# A nanobody against a bacterial acetyltransferase

The binder covers a patch near the N-terminus of its target, a bacterial acetyltransferase, where loops, short strands and helices present a mixture of hydrophobic and charged side chains. All structures and binding effects described here come from computational prediction, and none from experiment.

Target sequence: MKNSLILIGGGGHCKSCIDVIEQEGRFAIAGILDKTELVGARILDYPIIGTDEEIPRLVPDHYFLITVGQIKSPSTRLAIYTKLKETGARIATIVSPRAYLSSHARLGEGSIIMHGATINAGATIGNNCIINSHALVEHDAIIHDHCHIATGAIINGGVAVYEQTFIGSRVMTREYITIGAESFVAGGMNIYRDLPKQSRVTPS

Starting nanobody sequence: QVQLQESGGGLVQPGGSLRLSCAASGDISSLISMGWYRQSPGKQRELVATILASGFTGHVYSVKGRFTISRENAKNAWYLQMNSLKPEDTGVYYCHAFFEGGRQSWGQGTQVTVSS

Predicted complex (target, then binder):
């Protein structure tokens, strides 16, 4: 009997998460929570059955996964994570069977490792992170809580990415640098130096 | 493999009530949820209410407070109690079952017509 899983957020990222969950095969998706006006819609045949107000009623019988994306701001994912923790909810951690997760790496609660991602030896992934499709997190790198490492990004060895940071698609970092908390790095950028807290790196 | 049969539809005046029933035959041991969907004239089929295996119920905004989904496990039966019916509730109502592994079953539908 598979554990029952409620998804929170029914957007495009939710579609990708559903595919990973189905391929991993550890959970049965029972429904999705989103805004009142979206209740009744279906995401890949799974219905949106209610809003976040239903979380306390669902906690006794379900695991949860946050399937809201994170590009401009981590605030929505962080708020939902905080609410789940306050209610004592069980939060799933999901790993694609098409990803490589080293047995010498660590992976935090509520994080999802998408198809084709690689997490090498000694790496640590925090809580509530998205390690997106084909992203590479190299040896001894640390991805702190509430981060999104987007599609195809390369976080090289020994890099530390601090909490609530977005690293855009196909970003490449140098080894052994620090990217400070609450930073935004646009897709395609190369990062060669430490970035302070709340950095915004865009092509201009 | 699982077959669903709806009953209880009909013609009713605005403000009236109906109770739809859905009987399941076959093995429902892997059931995740049951739902009631409706298809109004000229529109696509939409969820009305759902009940999870856990007993949690969800209703779309347009029927919340008026419709109640419930189940009777001993009979493998599910119900939709529809109160305070409006003309916009008119349509074909389908019972739907969703199982582990993504398998689904649909009933053939029952007509509900709300008109003065």
């Amino acid at each position: 009997m598979k554990n029952s899983l409620i998804l929170i957020g029914g957007g495009g990222h939710c579609k990708s998460c559903i595919d990973v969950i189905e391929q991993e095969g550890r959970f049965a998706i029972a429904g999705i929570l989103d805004k009142t006006e979206l209740v009744g819609a279906r995401i890949l045949d799974y219905p949106i059955i209610g809003t976040d107000e239903e979380i306390p009623r669902l906690v006794p019988d379900h695991y949860f996964l946050i399937t809201v994306g994170q590009i401009k701001s981590p605030s929505t994912r962080l708020a939902i994570y905080t609410k789940l923790k306050e209610t004592g909810a069980r939060i799933a951690t999901i790993v694609s069977p098409r990803a490589y997760l080293s047995s010498h790496a660590r992976l935090g609660e509520g994080s999802i490792i998408m198809h084709g991602a690689t997490i090498n030896a000694g790496a640590t992934i925090g809580n509530n992170c998205i390690i997106n499709s084909h992203a590479l997190v190299e040896h001894d790198a640390i991805i702190h809580d509430h981060c999104h490492i987007a599609t195809g990004a390369i976080i090289n060895g020994g890099v530390a990415v601090y909490e609530q940071t977005f690293i855009g698609s196909r970003v490449m970092t140098r080894e052994y640098i620090t990217i400070g908390a609450e930073s935004f790095v646009a897709g395609g950028m190369n990062i060669y130096r430490d970035l302070p807290k709340q950095s915004r790196v865009t092509p201009s | 493999q699982v077959q669903l049969q709806e009953s209880g539809g009909g013609l009713v005046q605005p403000g009236g009530s109906l109770r739809l029933s859905c009987a399941a035959s076959g093995d429902i041991s892997s059931l995740i949820s049951m739902g009631w969907y409706r298809q109004s004239p000229g529109k696509q089929r939409e969820l009305v209410a759902t009940i999870l295996a856990s007993g949690f119920t969800g209703h779309v905004y347009s029927v919340k407070g008026r419709f109640t989904i419930s189940r009777e496990n001993a009979k493998n039966a599910w119900y939709l109690q529809m109160n305070s019916l409006k003309p916009e509730d008119t349509g074909v109502y389908y019972c739907h079952a969703f199982f582990e592994g993504g398998r689904q079953s649909w009933g053939q539908g029952t007509q509900v017509t709300v008109s003065s």

Numbering runs sequentially along each chain, without an antibody scheme. Edits are always in the binder, and each variant is compared with the reference, the best design so far.

## Phe56 and the CDR3 loop

Is the variant with Phe56 to Asn and Glu100 to Phe a weaker or stronger partner? Far weaker, the prediction says. In the reference, Phe56 of CDR2 lies against the target's Ile49, Glu54, Arg57 and Leu58, while Glu100 of CDR3 only grazes the N-terminal region. The variant has no reliable pose, perhaps because small, polar Asn cannot replace the ring.

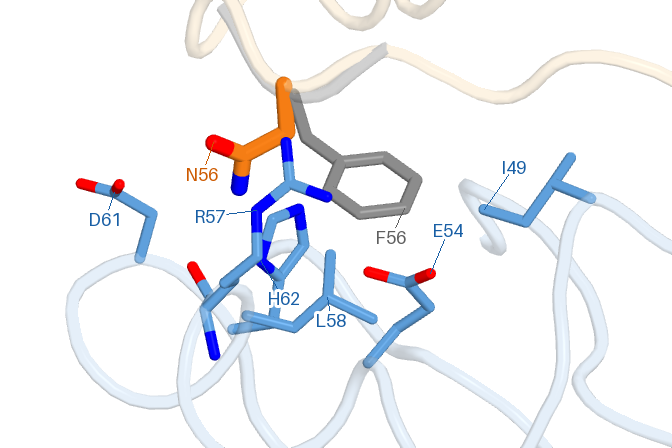
Phe56 to Asn, overlaid on the earlier pose near target Ile49, Glu54, Arg57 and Leu58, with the old side chain gray, the new one orange and the target blue. In every panel, a dashed line is a polar contact in that particular model; some don't hold up in repeat predictions, and the text doesn't count them.

Would Phe56 to Leu with Phe98 to Gly be a step backward? Yes, predicted binding worsens greatly. Again no dependable pose emerges. Two rings disappear together, including the CDR3 ring that rests on the target's Tyr46, so neither edit can be blamed alone.

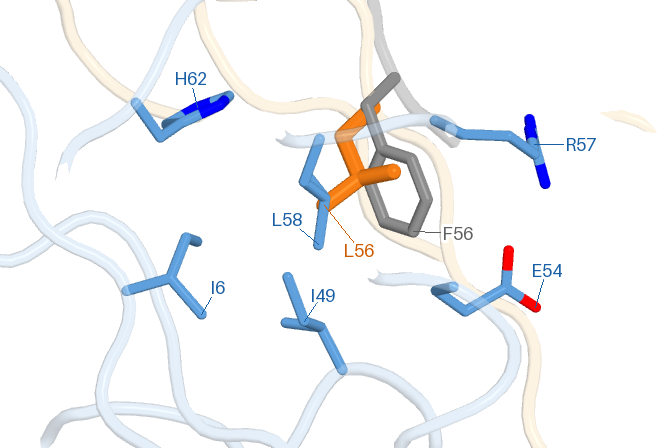
Phe56 to Leu, overlaid on the earlier pose near target Ile49, Glu54, Arg57 and Leu58.

Assume Glu100 to Leu and Gly102 to Arg are introduced. Is binding predicted to drop? No, it is predicted to rise sharply, and this variant becomes the reference. Leu100 settles against the target's Lys2 and Ala28. Where Gly102 made no lasting contact, Arg forms a salt bridge with the target's Glu22 and lies against its Tyr46. A long, positive side chain plausibly suits this acidic, aromatic corner.

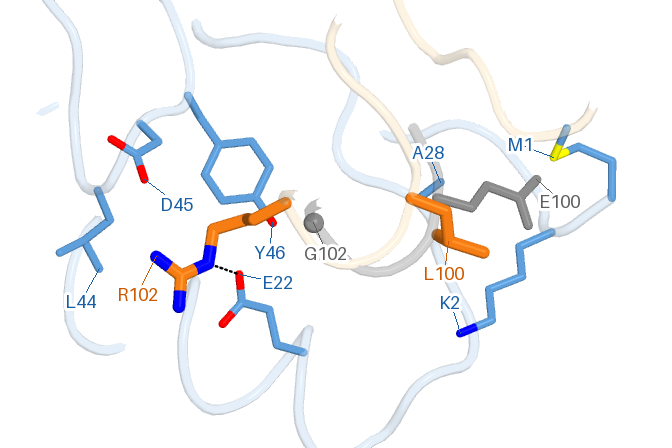
Glu100 to Leu and Gly102 to Arg, with target Lys2, Glu22, Ala28 and Tyr46.

## CDR1, CDR2 and the N-terminal loops

What happens when the binder carries Ile32 to Val and Leu100 to Glu? Predicted binding improves, and both edits pass into the reference. In CDR1, Val32 keeps Ile's contact with the target's Ala30. The restored Glu100 gives up the target's Ala28 but meets Met1 and Lys2, hydrogen bonding to the latter's backbone. Since Leu proves dispensable, Arg102 probably drove the previous gain.

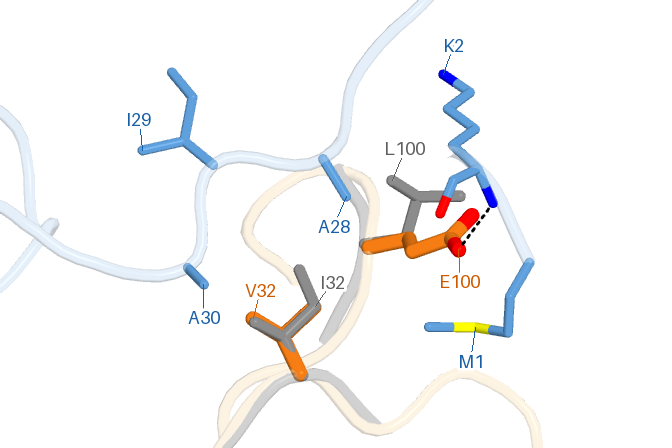
Leu100 to Glu and Ile32 to Val, with target Met1, Lys2 and Ala30.

Do Val32 to Ser and Leu52 to Ala make a weaker or stronger partner? Much weaker, by prediction. Both original side chains cover the target's Ala30, and Leu52 of CDR2 also reaches its Ile49. With both shrunk, the model finds no convincing pose, suggesting that this hydrophobic patch needs filling.

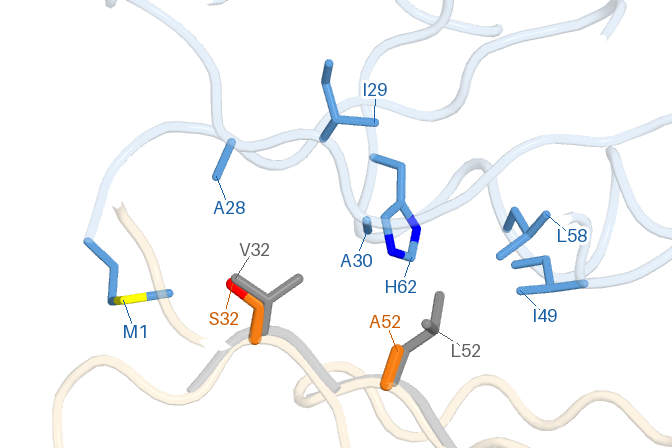
Leu52 to Ala and Val32 to Ser, overlaid on the earlier pose near target Ala30 and Ile49.

Would Thr57 to Val with Glu100 to Thr set the binder back? Yes, modelled binding worsens. Binder position 57 hardly meets the target's Arg57 either way. Thr100, however, loses Glu's packing and backbone hydrogen bond and only brushes the target's Ala28, so its shorter reach is the likelier cause.

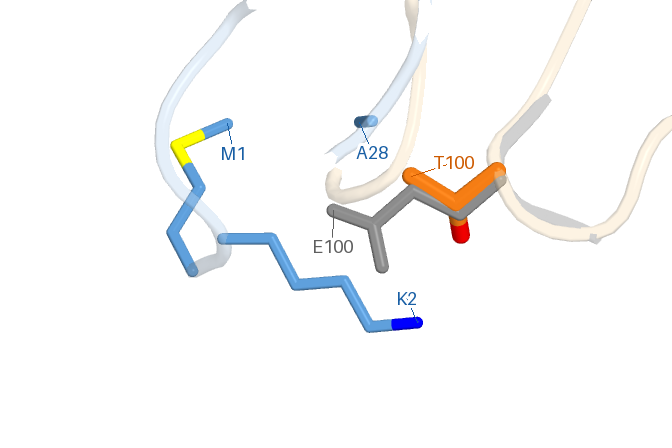
Glu100 to Thr, with target Met1, Lys2 and Ala28.

Suppose we introduce Ser30 to Thr and Phe98 to Arg. Is binding predicted to fall? Yes, it is. Thr30 gains packing on the target's Met1. Arg98 stays on the target's Tyr46 and trades Phe's packing on Asp45 for a hydrogen bond to its backbone. Meanwhile, the binder's Arg102 leaves Tyr46 and its Gln104 loses a hydrogen bond to the target's Arg42, which may offset the gains.

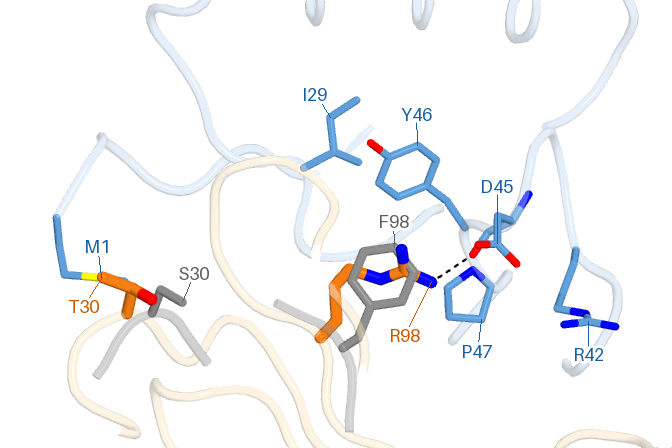
Phe98 to Arg and Ser30 to Thr, with target Met1, Asp45 and Tyr46.

What follows from Ser30 to Ala with Leu31 to Trp? Binding is expected to deteriorate. Both CDR1 positions merely skim the target's Met1, before and after. The effect seems indirect: new contacts appear elsewhere, but the binder's Val60, Arg102 and Gln104 lose theirs with the target's Val39, Tyr46 and Arg42, respectively.

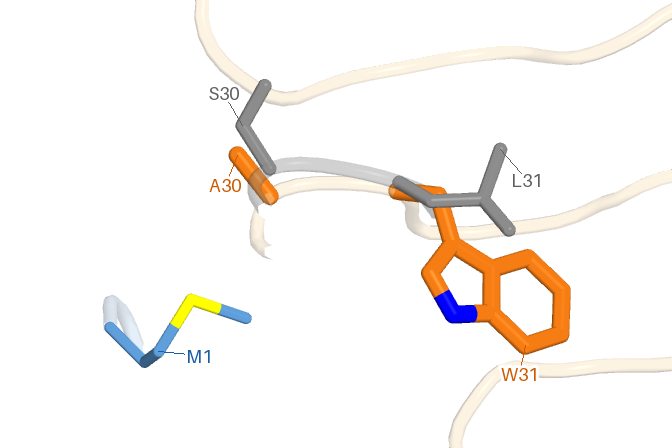
Ser30 to Ala and Leu31 to Trp, beside target Met1.

## Around the target's Ile49 and Tyr46

Is a binder with Thr50 to Ile and Phe56 to Lys weaker or stronger? Weaker, the model suggests. Ile50 keeps the target's Ile49 and adds its Pro47. Lys56 retains the target's Leu58 and forms a salt bridge with Asp61, but abandons Ile49, Glu54 and Arg57. The charge pair apparently does not repay the ring's broad packing.

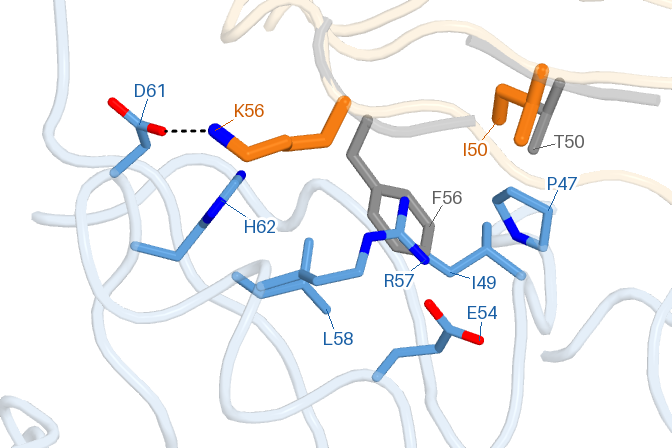
Phe56 to Lys and Thr50 to Ile, with target Pro47, Ile49, Leu58 and Asp61.

Would Gly58 to Thr with Phe98 to Val be a step backward? Yes, a large one in predicted binding. Thr58 hydrogen bonds to the backbone of the target's Ile49, which Gly scarcely touched, but the binder's Phe56 loses hold of that residue. Val98, presumably too short, leaves the target's Asp45 and Tyr46, and the binder's Val60 and Gln104 also lose contacts.

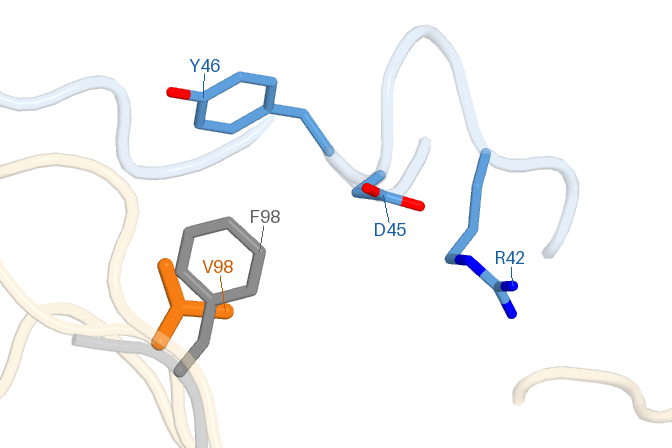
Phe98 to Val, with target Arg42, Asp45 and Tyr46.

Assume instead Gly58 to Ala and Phe98 to Arg. Is binding predicted to drop? No, it is predicted to stay about level, and the reference stands. Ala58 adds packing on the target's Ile49. Arg98 again reaches the target's Tyr46 and Asp45 backbone, while the binder's Val60, Arg102 and Gln104 shed contacts. Arg can therefore be tolerated here, possibly because Ala58 compensates.

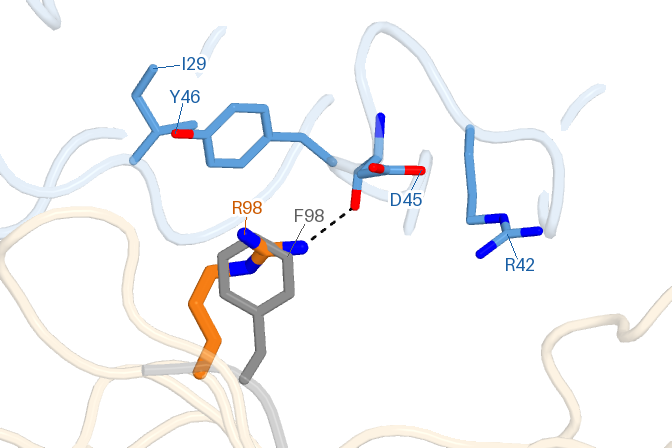
Phe98 to Arg, with target Arg42, Asp45 and Tyr46.

## The Ala30 patch and the acidic corner

What happens with Val32 to Trp and Thr57 to Ile? Computed binding deteriorates badly. Ile57 remains at the margin, as Thr was. Trp32 shifts from the target's Ala30 to Met1 and Ala28, while the binder's Glu100 loses Met1 and its hydrogen bond to Lys2. The bulky ring seems to crowd out its neighbour.

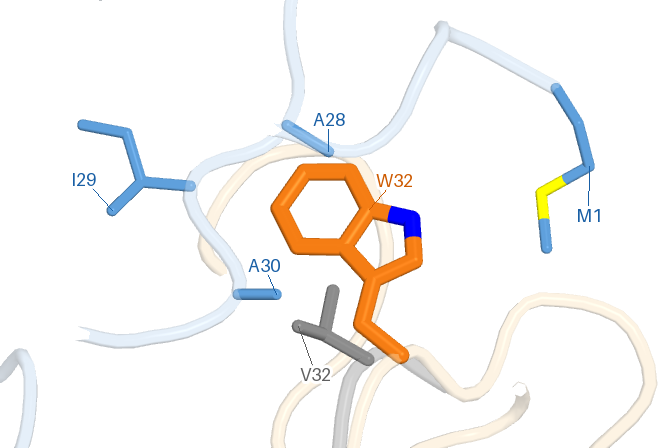
Val32 to Trp, with target Met1, Ala28 and Ala30.

Do Arg102 to Gly and Gln104 to His give a weaker or stronger partner? Far weaker, the calculation indicates. In the reference, Arg102 forms salt bridges with the target's Glu22 and Asp45, and Gln104 hydrogen bonds to its Arg42 and Asp45. With this polar network edited at both points, no trustworthy pose remains.

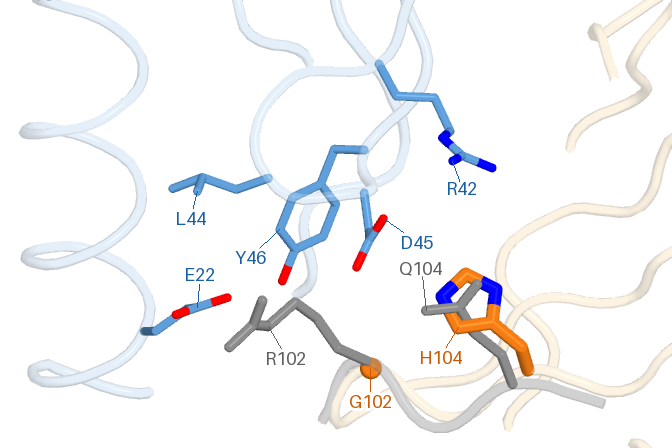
Arg102 to Gly and Gln104 to His, with target Glu22, Arg42, Asp45 and Tyr46.

Would Ser54 to Tyr with Arg102 to Lys cost the binder ground? Yes, predicted binding worsens markedly. Tyr54 touches the target's Asp61, as Ser did. Lys102 keeps the target's Glu22 and Tyr46 and hydrogen bonds to the Leu44 backbone, but no longer forms a salt bridge with Asp45. Arg's forked tip may serve two acids better, though Tyr's bulk could also matter.

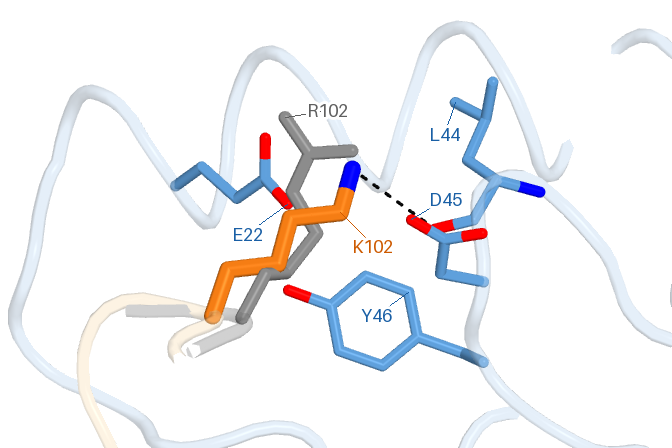
Arg102 to Lys, with target Glu22, Leu44, Asp45 and Tyr46.

## The aromatic contacts

Suppose the edits are His96 to Met and Phe98 to Tyr. Is binding predicted to fall? Yes, steeply. Met96 loses His's faint contact with the target's Arg42. Tyr98 packs on the target's Asp45 and Tyr46 as Phe did, though the binder's Gln104 loses its hydrogen bond to Asp45. These modest changes do not readily explain so large a loss.

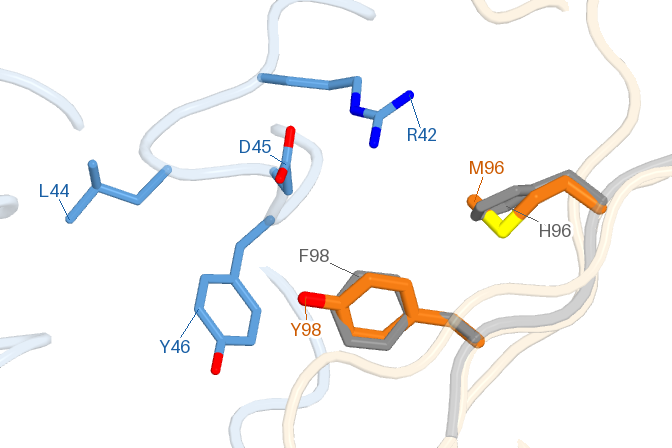
Phe98 to Tyr and His96 to Met, with target Arg42, Asp45 and Tyr46.

What becomes of binding with Phe56 to Tyr and Glu100 to Tyr? It is predicted to deteriorate greatly. Tyr56 preserves Phe's contacts and adds a hydrogen bond to the target's Glu54. Tyr100 hydrogen bonds to the target's Lys2 and packs on Ala28, but gives up Met1 and the backbone bond. Losing Glu's charge near Lys2 may matter, yet the contacts leave the cause open.

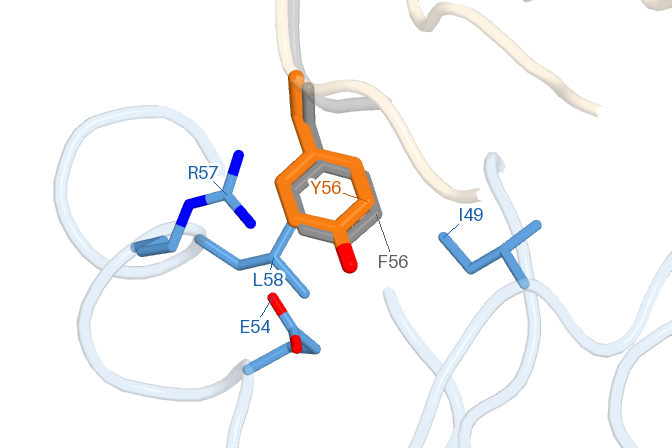
Phe56 to Tyr, with target Ile49, Glu54, Arg57 and Leu58.

Is the variant with Ser30 to Asn and Phe56 to Leu a weaker or stronger partner? Much weaker, as modelled. No credible pose is found, just as when Leu56 appeared before. Because Ser30 hardly touches the target, the missing ring is the likelier cause.

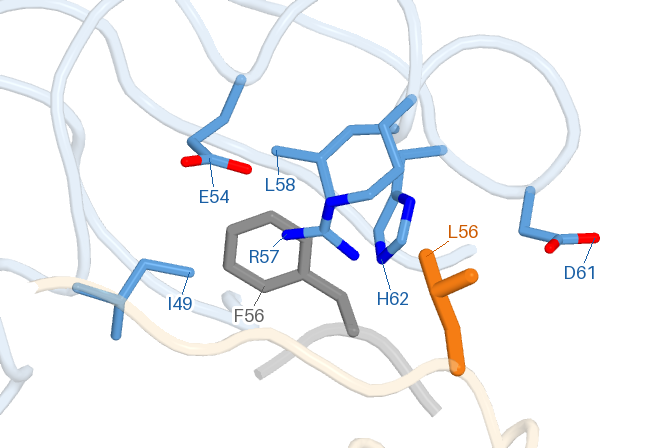
Phe56 to Leu, with target Ile49, Glu54, Arg57 and Leu58.

## What this target wants

The best design carries Ile32 to Val and Gly102 to Arg. It has a confidently modelled interface and is predicted to bind far better than the start.

Final sequence: QVQLQESGGGLVQPGGSLRLSCAASGDISSLVSMGWYRQSPGKQRELVATILASGFTGHVYSVKGRFTISRENAKNAWYLQMNSLKPEDTGVYYCHAFFEGRRQSWGQGTQVTVSS

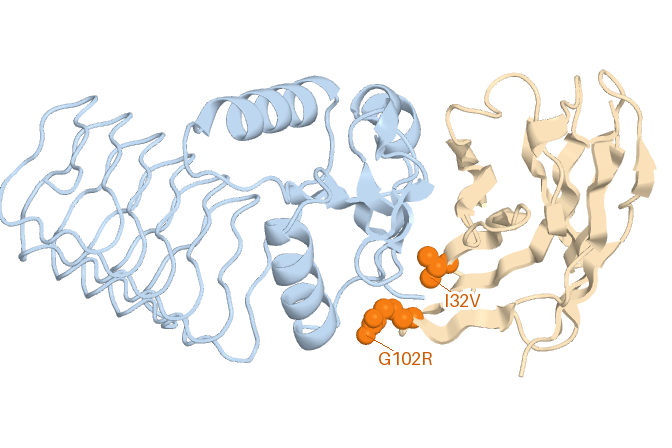
The final complex, with the target pale blue, the binder pale orange and the side chains that differ from the start as orange spheres.

The predictions favor a hydrophobic centre with polar contacts alongside, although paired edits make individual credit uncertain. On the binder, Phe56 spans the target's Ile49, Glu54, Arg57 and Leu58, while compact Val32 and Leu52 cover its Ala30. Position 98 needs enough reach for the target's Tyr46, which Phe supplies and Arg can sometimes replace.

In CDR3, the predictions favor Arg102 for the target's Glu22 and Asp45, Gln104 for its Arg42 and Asp45, and Glu100 for its N-terminus. The framework's Tyr37, Leu47, Val60 and Tyr61 also make contact but remain untested.

They disfavor replacing Phe56, shortening position 98, stripping the hydrophobic cover from the target's Ala30, and placing Trp in CDR1. A new hydrogen bond or salt bridge is no assurance of better predicted binding, especially when existing contacts are lost with it.